# Nanobody substitutions against a Patulibacter DUF559 protein

An aspartate in a short helical turn stood out on the DUF559 domain-containing protein from Patulibacter, a negative charge beside a largely hydrophobic surface. A nanobody (VHH) was modeled against this site. All structures were computed, and the effects on binding are estimates that no experiment has tested.

Target: MHRTASEFERQLLTLVREHGLPLPLVNEIVLGFEVDFLWPDAGLVVEADGERWHAGDDRRRRDRQRDAALVAAGLTVLRIGWHQLTETPLTLVEQLRARLLPSSGLRRA

Starting nanobody: DVQLQESGGGLVQAGGSLRLSCAASGSLLKYIFVGWWRQAPGKEREFVARITRRGATNLADSVKGRFTISIDSAENTLALQMNRLKPEDTAVYYCFALGSHMYWGQGTQVTVSS

Backbone model:
């Protein structure tokens, strides 16, 4: 089991490609932050939420501040963990499809 | 650093139209988004519309169907066509460009009288 940032990126891109979703920009600098995945046309940022032995209060606070800045600039931020990618990938695909392809005739409930 | 300058604001009666323009000192097509935010007196600045270099647009729910955003790449200008204006659209409208930083214009006043 090799859970690195590079492996998360590779697996997410594979999933996106296999399900016909638009490809994101990777590691783009937005407002001084390097975001993991960006779909400009959808205004969507996806961040890998790495698994850690503990999530310190400082890290959680910085993540909230970063997310707030991106949201204030009009972006949607979605944090995705390894378990979503590996254990429920089809649920993740549907989350991404709904946000990336709303004009494809999809009727939202 | 891009410099952004809005024009086209003014006073208009409810139901009327205005077209805002934003001139840029450098290519607008190099940014992730270009678009408009607005701020009414005593309120927080709110998102209005944005467009990507590929032409994908997003508009706030409050203006969908009434406002249209476009880029004229030959003139290097961003436009906001505002139709069926309501008094609640009264605000200072700011042009913005998003990339490694957020760049703002100085704003143009739009006033919609009832």
């Amino acid at each position: 089991m090799h859970r690195t940032a590079s492996e998360f990126e590779r697996q997410l891109l594979t999933l996106v490609r296999e399900h016909g979703l638009p490809l994101p920009l990777v590691n783009e600098i937005v407002l001084g932050f390097e975001v993991d995945f960006l779909w400009p046309d959808a205004g969507l940022v996806v961040e890998a939420d790495g698994e850690r032995w503990h999530a310190g209060d400082d890290r959680r606070r910085r993540d909230r501040q970063r997310d707030a800045a991106l949201v204030a600039a009009g972006l949607t931020v979605l944090r995705i963990g390894w378990h979503q990618l590996t254990e429920t990938p089809l649920t993740l695909v549907e989350q991404l499809r709904a946000r990336l392809l709303p004009s494809s005739g999809l009727r939202r409930a | 650093d891009v410099q952004l300058q809005e024009s086209g604001g003014g006073l208009v009666q409810a139901g009327g139209s205005l077209r805002l323009s934003c001139a840029a000192s450098g290519s607008l097509l190099k940014y992730i988004f270009v678009g408009w935010w607005r701020q009414a007196p005593g309120k927080e600045r709110e998102f209005v519309a944005r467009i990507t270099r590929r032409g994908a647009t997003n508009l706030a729910d409050s203006v969908k169907g009434r406002f249209t955003i476009s880029i004229d790449s030959a003139e290097n200008t961003l436009a906001l066509q505002m139709n069926r204006l309501k008094p609640e659209d009264t605000a200072v409208y700011y042009c913005f460009a998003l990339g490694s930083h957020m760049y703002w214009g100085q704003g143009t006043q739009v006033t919609v009288s009832s």

Numbering runs sequentially along each chain, rather than by an antibody scheme. Initially, the nanobody's CDR2 met target Asp41, CDR1 rested on the neighboring hydrophobic residues, and CDR3 paired with the backbone of target Leu31 and Gly32. Each mutant was made from the running best and compared with it.

## R50S and S100Q

Combining R50S in CDR2 with S100Q in CDR3 had a strongly negative predicted effect. Arg50 had hydrogen-bonded to the backbone of target Gly74, and Ser100 had paired with target Leu31 and Gly32. Serine probably lacked arginine's reach, but the mutant could not be placed reliably, and neither substitution could be singled out.

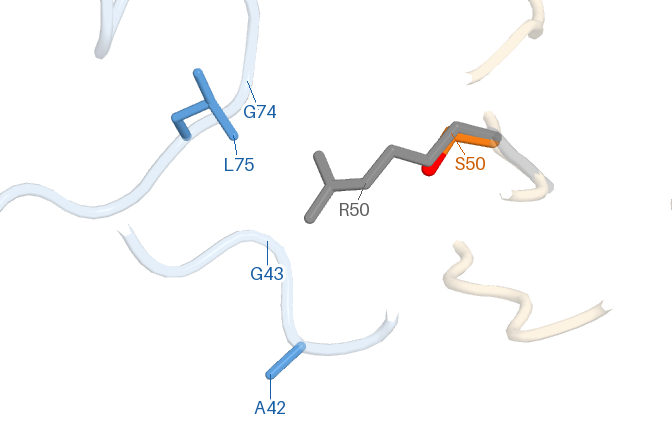
R50S, laid onto the earlier pose near target Gly74 and Leu75, with the old side chain gray, the new one orange and target residues blue. Each close-up shows one of several predicted models, with close polar atoms joined by dashes; a bond that most other predictions lack is treated as absent in the text.

## R54L and A56P

For R54L and A56P, both in CDR2, the prediction was sharply negative. Arg54 had formed a salt bridge with target Asp41, and Ala56 had packed against the same residue. No dependable binding geometry emerged. Leucine offers a carboxylate no polar partner and proline restricts the backbone, so either could have been responsible.

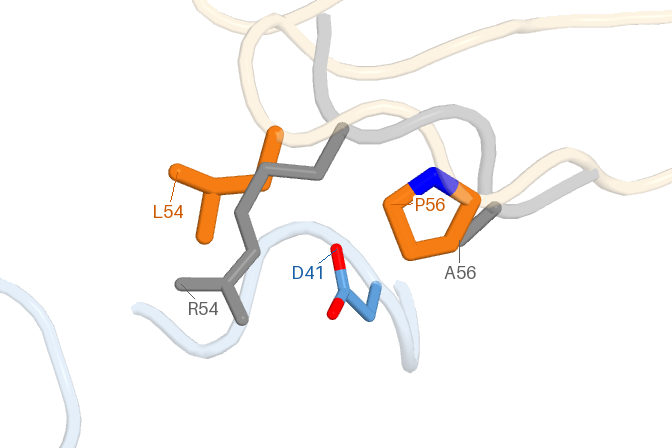
R54L and A56P beside target Asp41.

## F33L and S100D

F33L in CDR1, together with S100D in CDR3, also had a large negative predicted effect. Phe33 had covered target Pro40 and Leu75, while Ser100 supplied backbone hydrogen bonds. The mutant's position was uncertain, leaving a smaller hydrophobic side chain and a new charge near the target's backbone as possible causes.

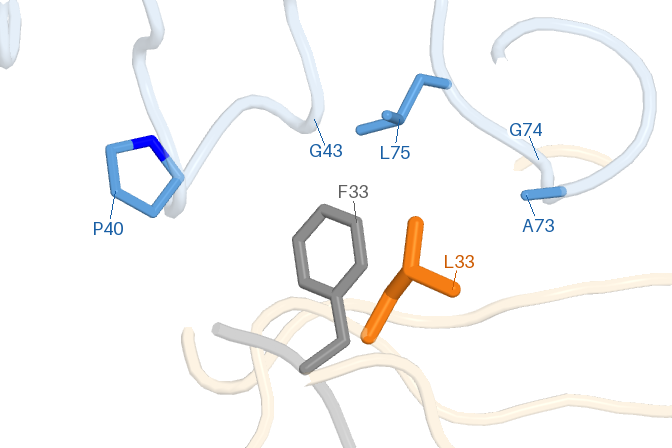
F33L near target Pro40 and Leu75.

## N58M

The predicted effect of N58M in CDR2 was neutral. Asn58 had only grazed target Asp41, and methionine found no consistent partner, so there was apparently little to lose. The starting design remained the running best.

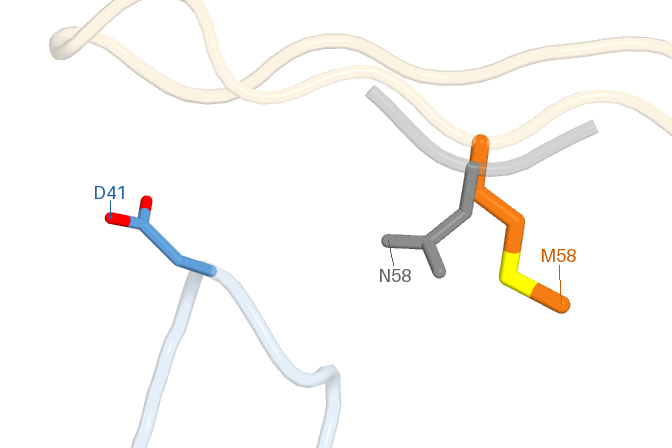
N58M near target Asp41.

## L98F

L98F in CDR3 had a negative predicted effect. Phenylalanine kept leucine's packing on target Val30 and Leu31 and also reached Ile29. However, backbone hydrogen bonds from nanobody Gly99 to target Leu31 and from Ser100 to target Gly32 disappeared. The ring may have bought its extra contact by disturbing this pairing.

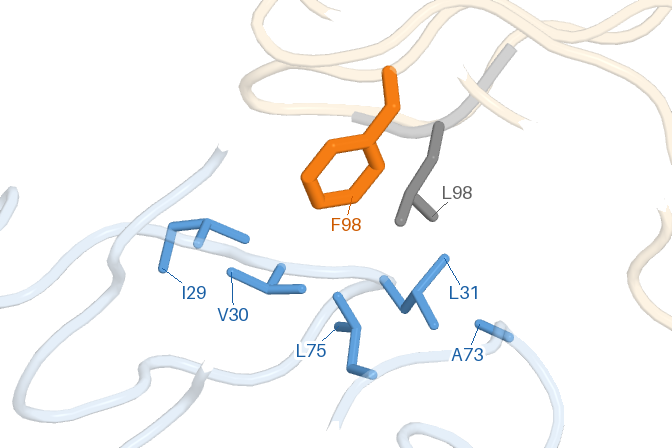
L98F beside target Ile29, Val30 and Leu31.

## I32M

With I32M in CDR1, the predicted effect was strongly negative. Ile32 had rested on target Val30 and Leu38, whereas the mutant had no trustworthy placement. Methionine is also hydrophobic but longer and more flexible, suggesting that this patch suited a compact, branched side chain.

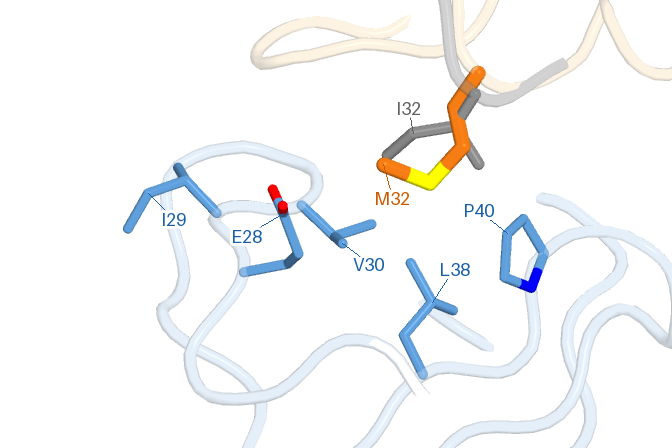
I32M near target Val30 and Leu38.

## R54T

R54T in CDR2 had a positive predicted effect and became the running best. The salt bridge to target Asp41 gave way to a hydrogen bond from threonine. A positive charge was therefore dispensable here, and a short hydroxyl-bearing side chain may have served the carboxylate with less flexibility to give up.

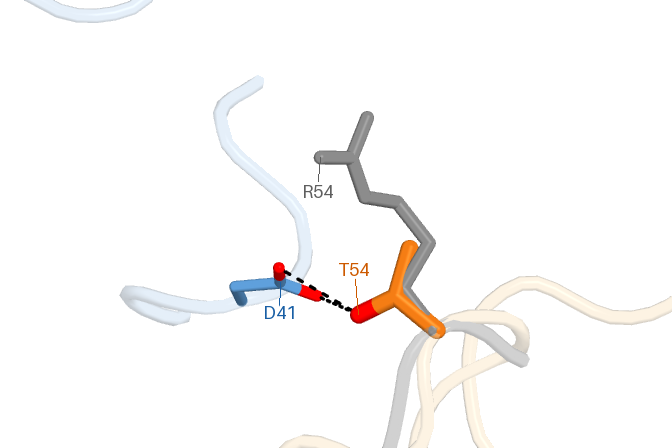
R54T beside target Asp41.

## N58V and L59D

The CDR2 pair N58V and L59D gave a positive predicted effect, and both were carried forward. Valine lost asparagine's faint contact with target Asp41, and position 59 had no persistent partner before or after. Framework Trp37 also stopped packing on target Ala72. These contacts did not explain the gain.

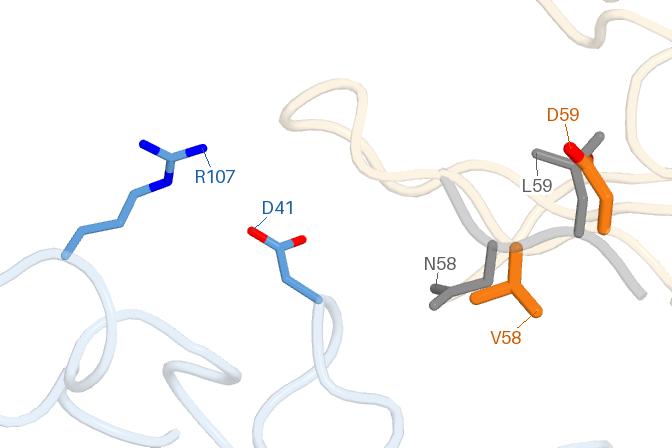
N58V and L59D, with target Asp41 and Arg107.

## I32V and T57Y

Introducing I32V in CDR1 and T57Y in CDR2 had a positive predicted effect, making this mutant the running best. Val32 kept target Leu38 and exchanged Val30 for Pro40.

Thr57 had made no lasting contact, but Tyr57 lay along target Arg107, Arg108 and Ala109, hydrogen-bonding to Arg107 both backbone to backbone and through a side chain. Nanobody Thr54 gained a hydrogen bond to target Arg108, and Gly55 paired with the backbone of Ala109, although framework Lys64 came near the like-charged Arg107. Recruiting this C-terminal tail plausibly helped, but the two substitutions were not tested separately.

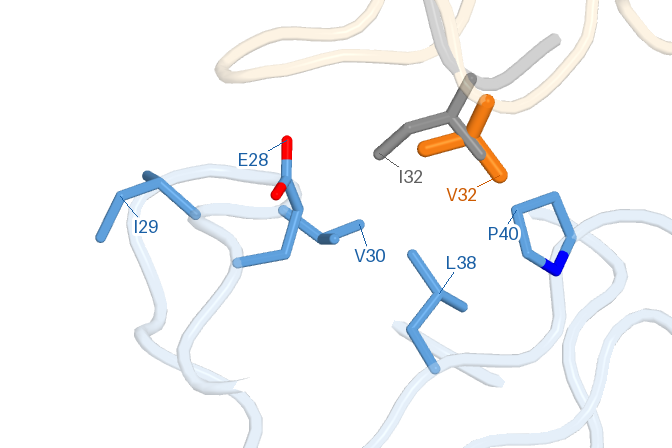
I32V among target Val30, Leu38 and Pro40.

## V32Y and G55S

The predicted effect of V32Y in CDR1 with G55S in CDR2 was strongly negative. Tyr32 left target Pro40, packed on Leu25, Glu28, Val30 and Leu38, and hydrogen-bonded to Glu28 and the Ile29 backbone. Ser55 retained glycine's bond to target Ala109. Meanwhile, nanobody Thr52 and Thr54 lost their packing on target Pro40 and Asp41, respectively. The large ring may have displaced CDR2, though the serine could also have strained that loop.

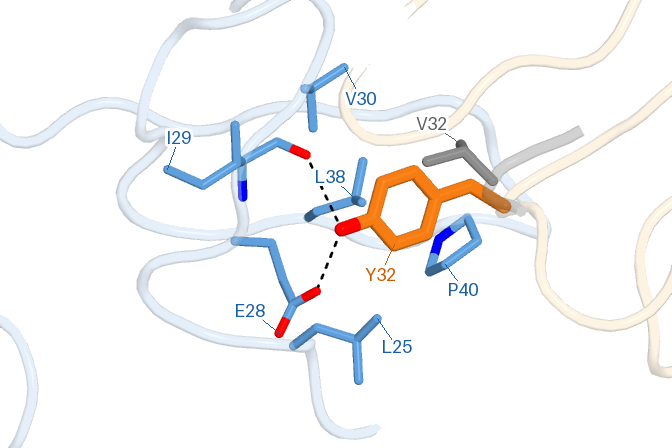
V32Y near target Leu25, Glu28, Ile29, Val30 and Leu38.

## R50Q and Y57F

Together, R50Q and Y57F in CDR2 had a markedly negative predicted effect. Gln50 lost arginine's hydrogen bond to target Gly74. Phe57 preserved the tail packing and backbone pairing but, lacking a hydroxyl, lost the other hydrogen bond to Arg107. Nanobody Leu98 also left target Leu75. Either missing polar contact could have mattered.

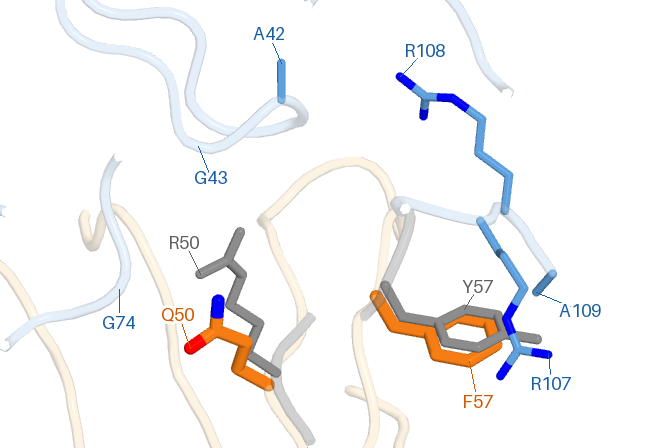
R50Q and Y57F, with target Gly74, Arg107, Arg108 and Ala109.

## I51L

I51L in CDR2 produced a large negative predicted effect. Both isomers merely brushed target Ala109, and the changes lay elsewhere. Nanobody Val32, Thr54 and Leu98 lost packing on target Pro40, Asp41 and Leu75, respectively, while Arg53 gained a salt bridge to target Glu28. Isoleucine's branching may have supported the loop shape on which the lost contacts depended.

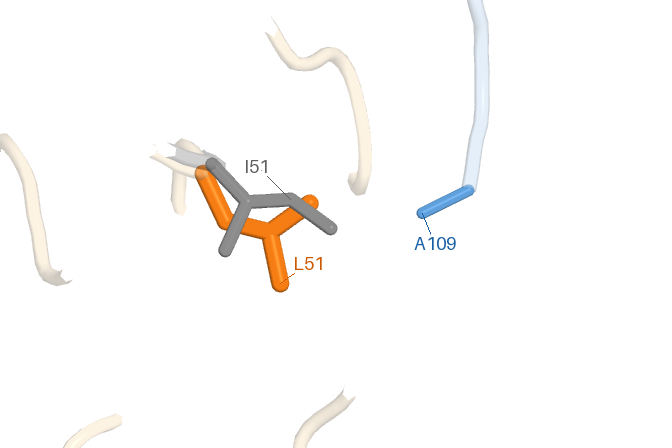
I51L near target Ala109.

## L98M

For L98M in CDR3, the prediction was strongly negative. Leu98 by now bridged target Val30 and Leu31 to Ala73 and Leu75, and methionine held only the first pair. The nanobody shifted, and Ser100 lost its backbone bond to target Leu31. As with phenylalanine, a different hydrophobic shape appeared to unsettle CDR3's backbone pairing.

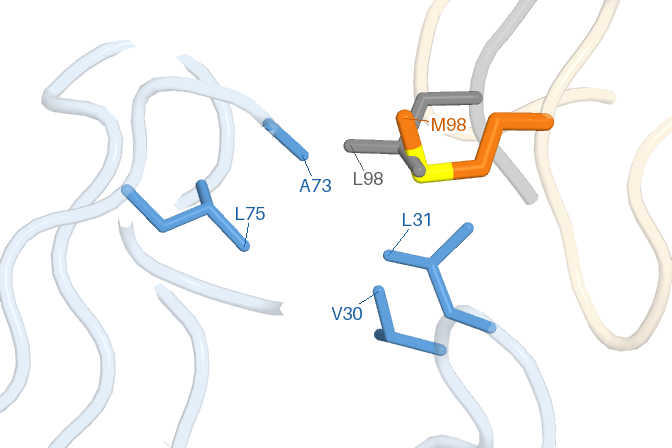
L98M among target Val30, Leu31, Ala73 and Leu75.

## H101R

H101R in CDR3 left predicted binding essentially unchanged and was not kept. Histidine and arginine each made only glancing contact with target Leu31, which offered the added charge no partner.

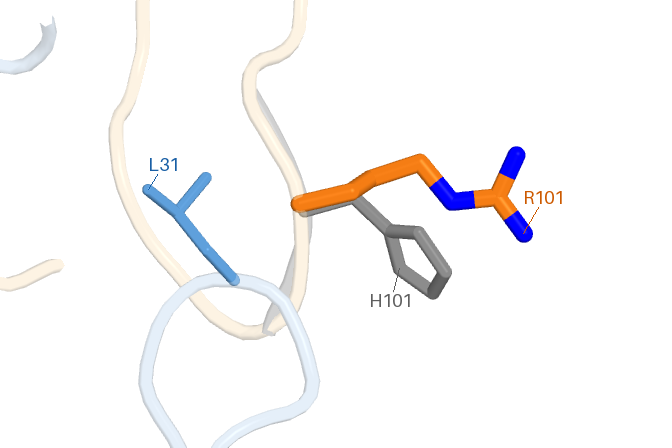
H101R near target Leu31.

## R53K

The predicted effect of R53K in CDR2 was negligible, so the running best stood. Arg53 had skimmed target Leu25 and Pro40, and lysine kept the charge without any regular contact, as might be expected at the interface's edge.

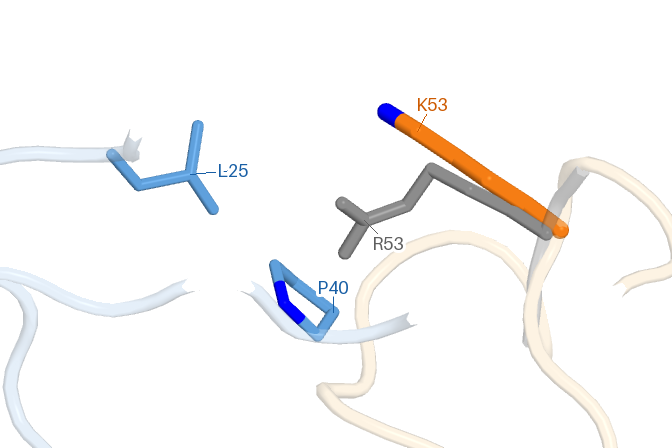
R53K near target Leu25 and Pro40.

## Y57T and M102L

Y57T in CDR2 with M102L in CDR3 had a negative predicted effect. Restoring threonine removed position 57's contacts with the target's tail, along with the hydrogen bonds from Thr54 to Arg108 and from Gly55 to Ala109. Leu102 lost methionine's packing on target Ala73 and only grazed Leu31. This fitted an anchoring role for Tyr57, though M102L may have shared the cost.

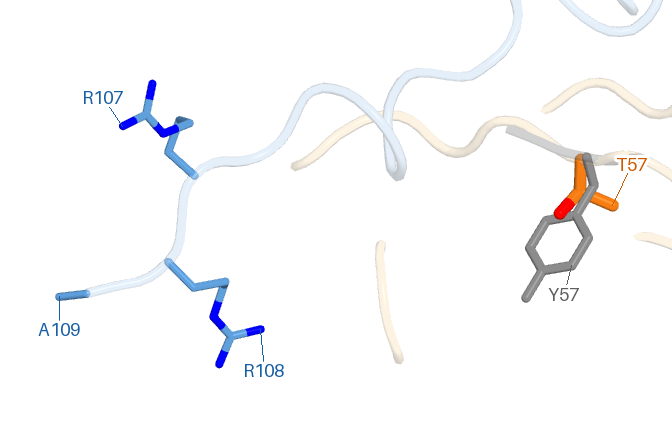
Y57T near target Arg107, Arg108 and Ala109.

## The final design

The best design overall carried I32V, R54T, T57Y, N58V and L59D. Its predicted binding was far better than the starting nanobody's, with moderate confidence in the interface. In this model, Asp59 formed a salt bridge with target Arg107, a contact not evident when it was introduced.

Final nanobody: DVQLQESGGGLVQAGGSLRLSCAASGSLLKYVFVGWWRQAPGKEREFVARITRTGAYVDADSVKGRFTISIDSAENTLALQMNRLKPEDTAVYYCFALGSHMYWGQGTQVTVSS

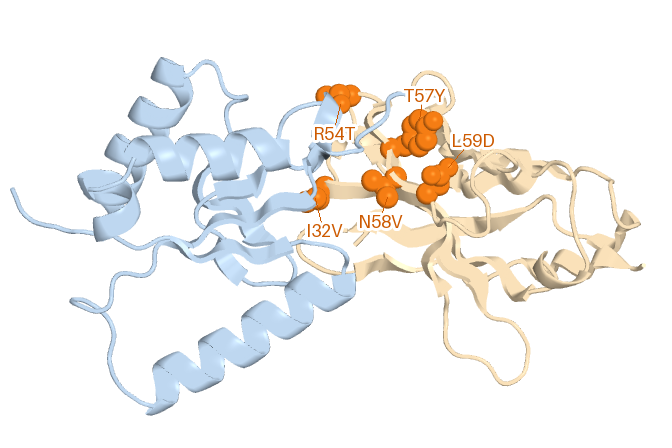
The final complex, with the target pale blue, the nanobody pale orange and side chains that differ from the start as orange spheres.

## What this target wants

The predictions favored compact, branched hydrophobic side chains at nanobody positions 32 and 98: valine against target Leu38 and Pro40, and leucine between Val30, Leu31, Ala73 and Leu75. Nanobody Phe33 and Met102 completed that packing, while Gly99 and Ser100 supplied backbone pairing.

Around target Asp41, they favored short hydrogen-bonding side chains, with threonine at 52 and 54, and Ile51 apparently supporting the loop. Nanobody Arg50 reached the backbone of target Gly74, and Tyr57, Gly55 and Asp59 engaged the basic tail. The evidence for Arg50, Phe33, Tyr57 and Met102 came from paired substitutions and was less direct.

The models argued against longer or bulkier side chains at 32 and 98, and against leucine at 51. Positions 53, 58 and 101 tolerated the replacements tried. Extra contacts were no advantage in mutants that lost the CDR3 backbone pairing or the packing around Pro40 and Asp41.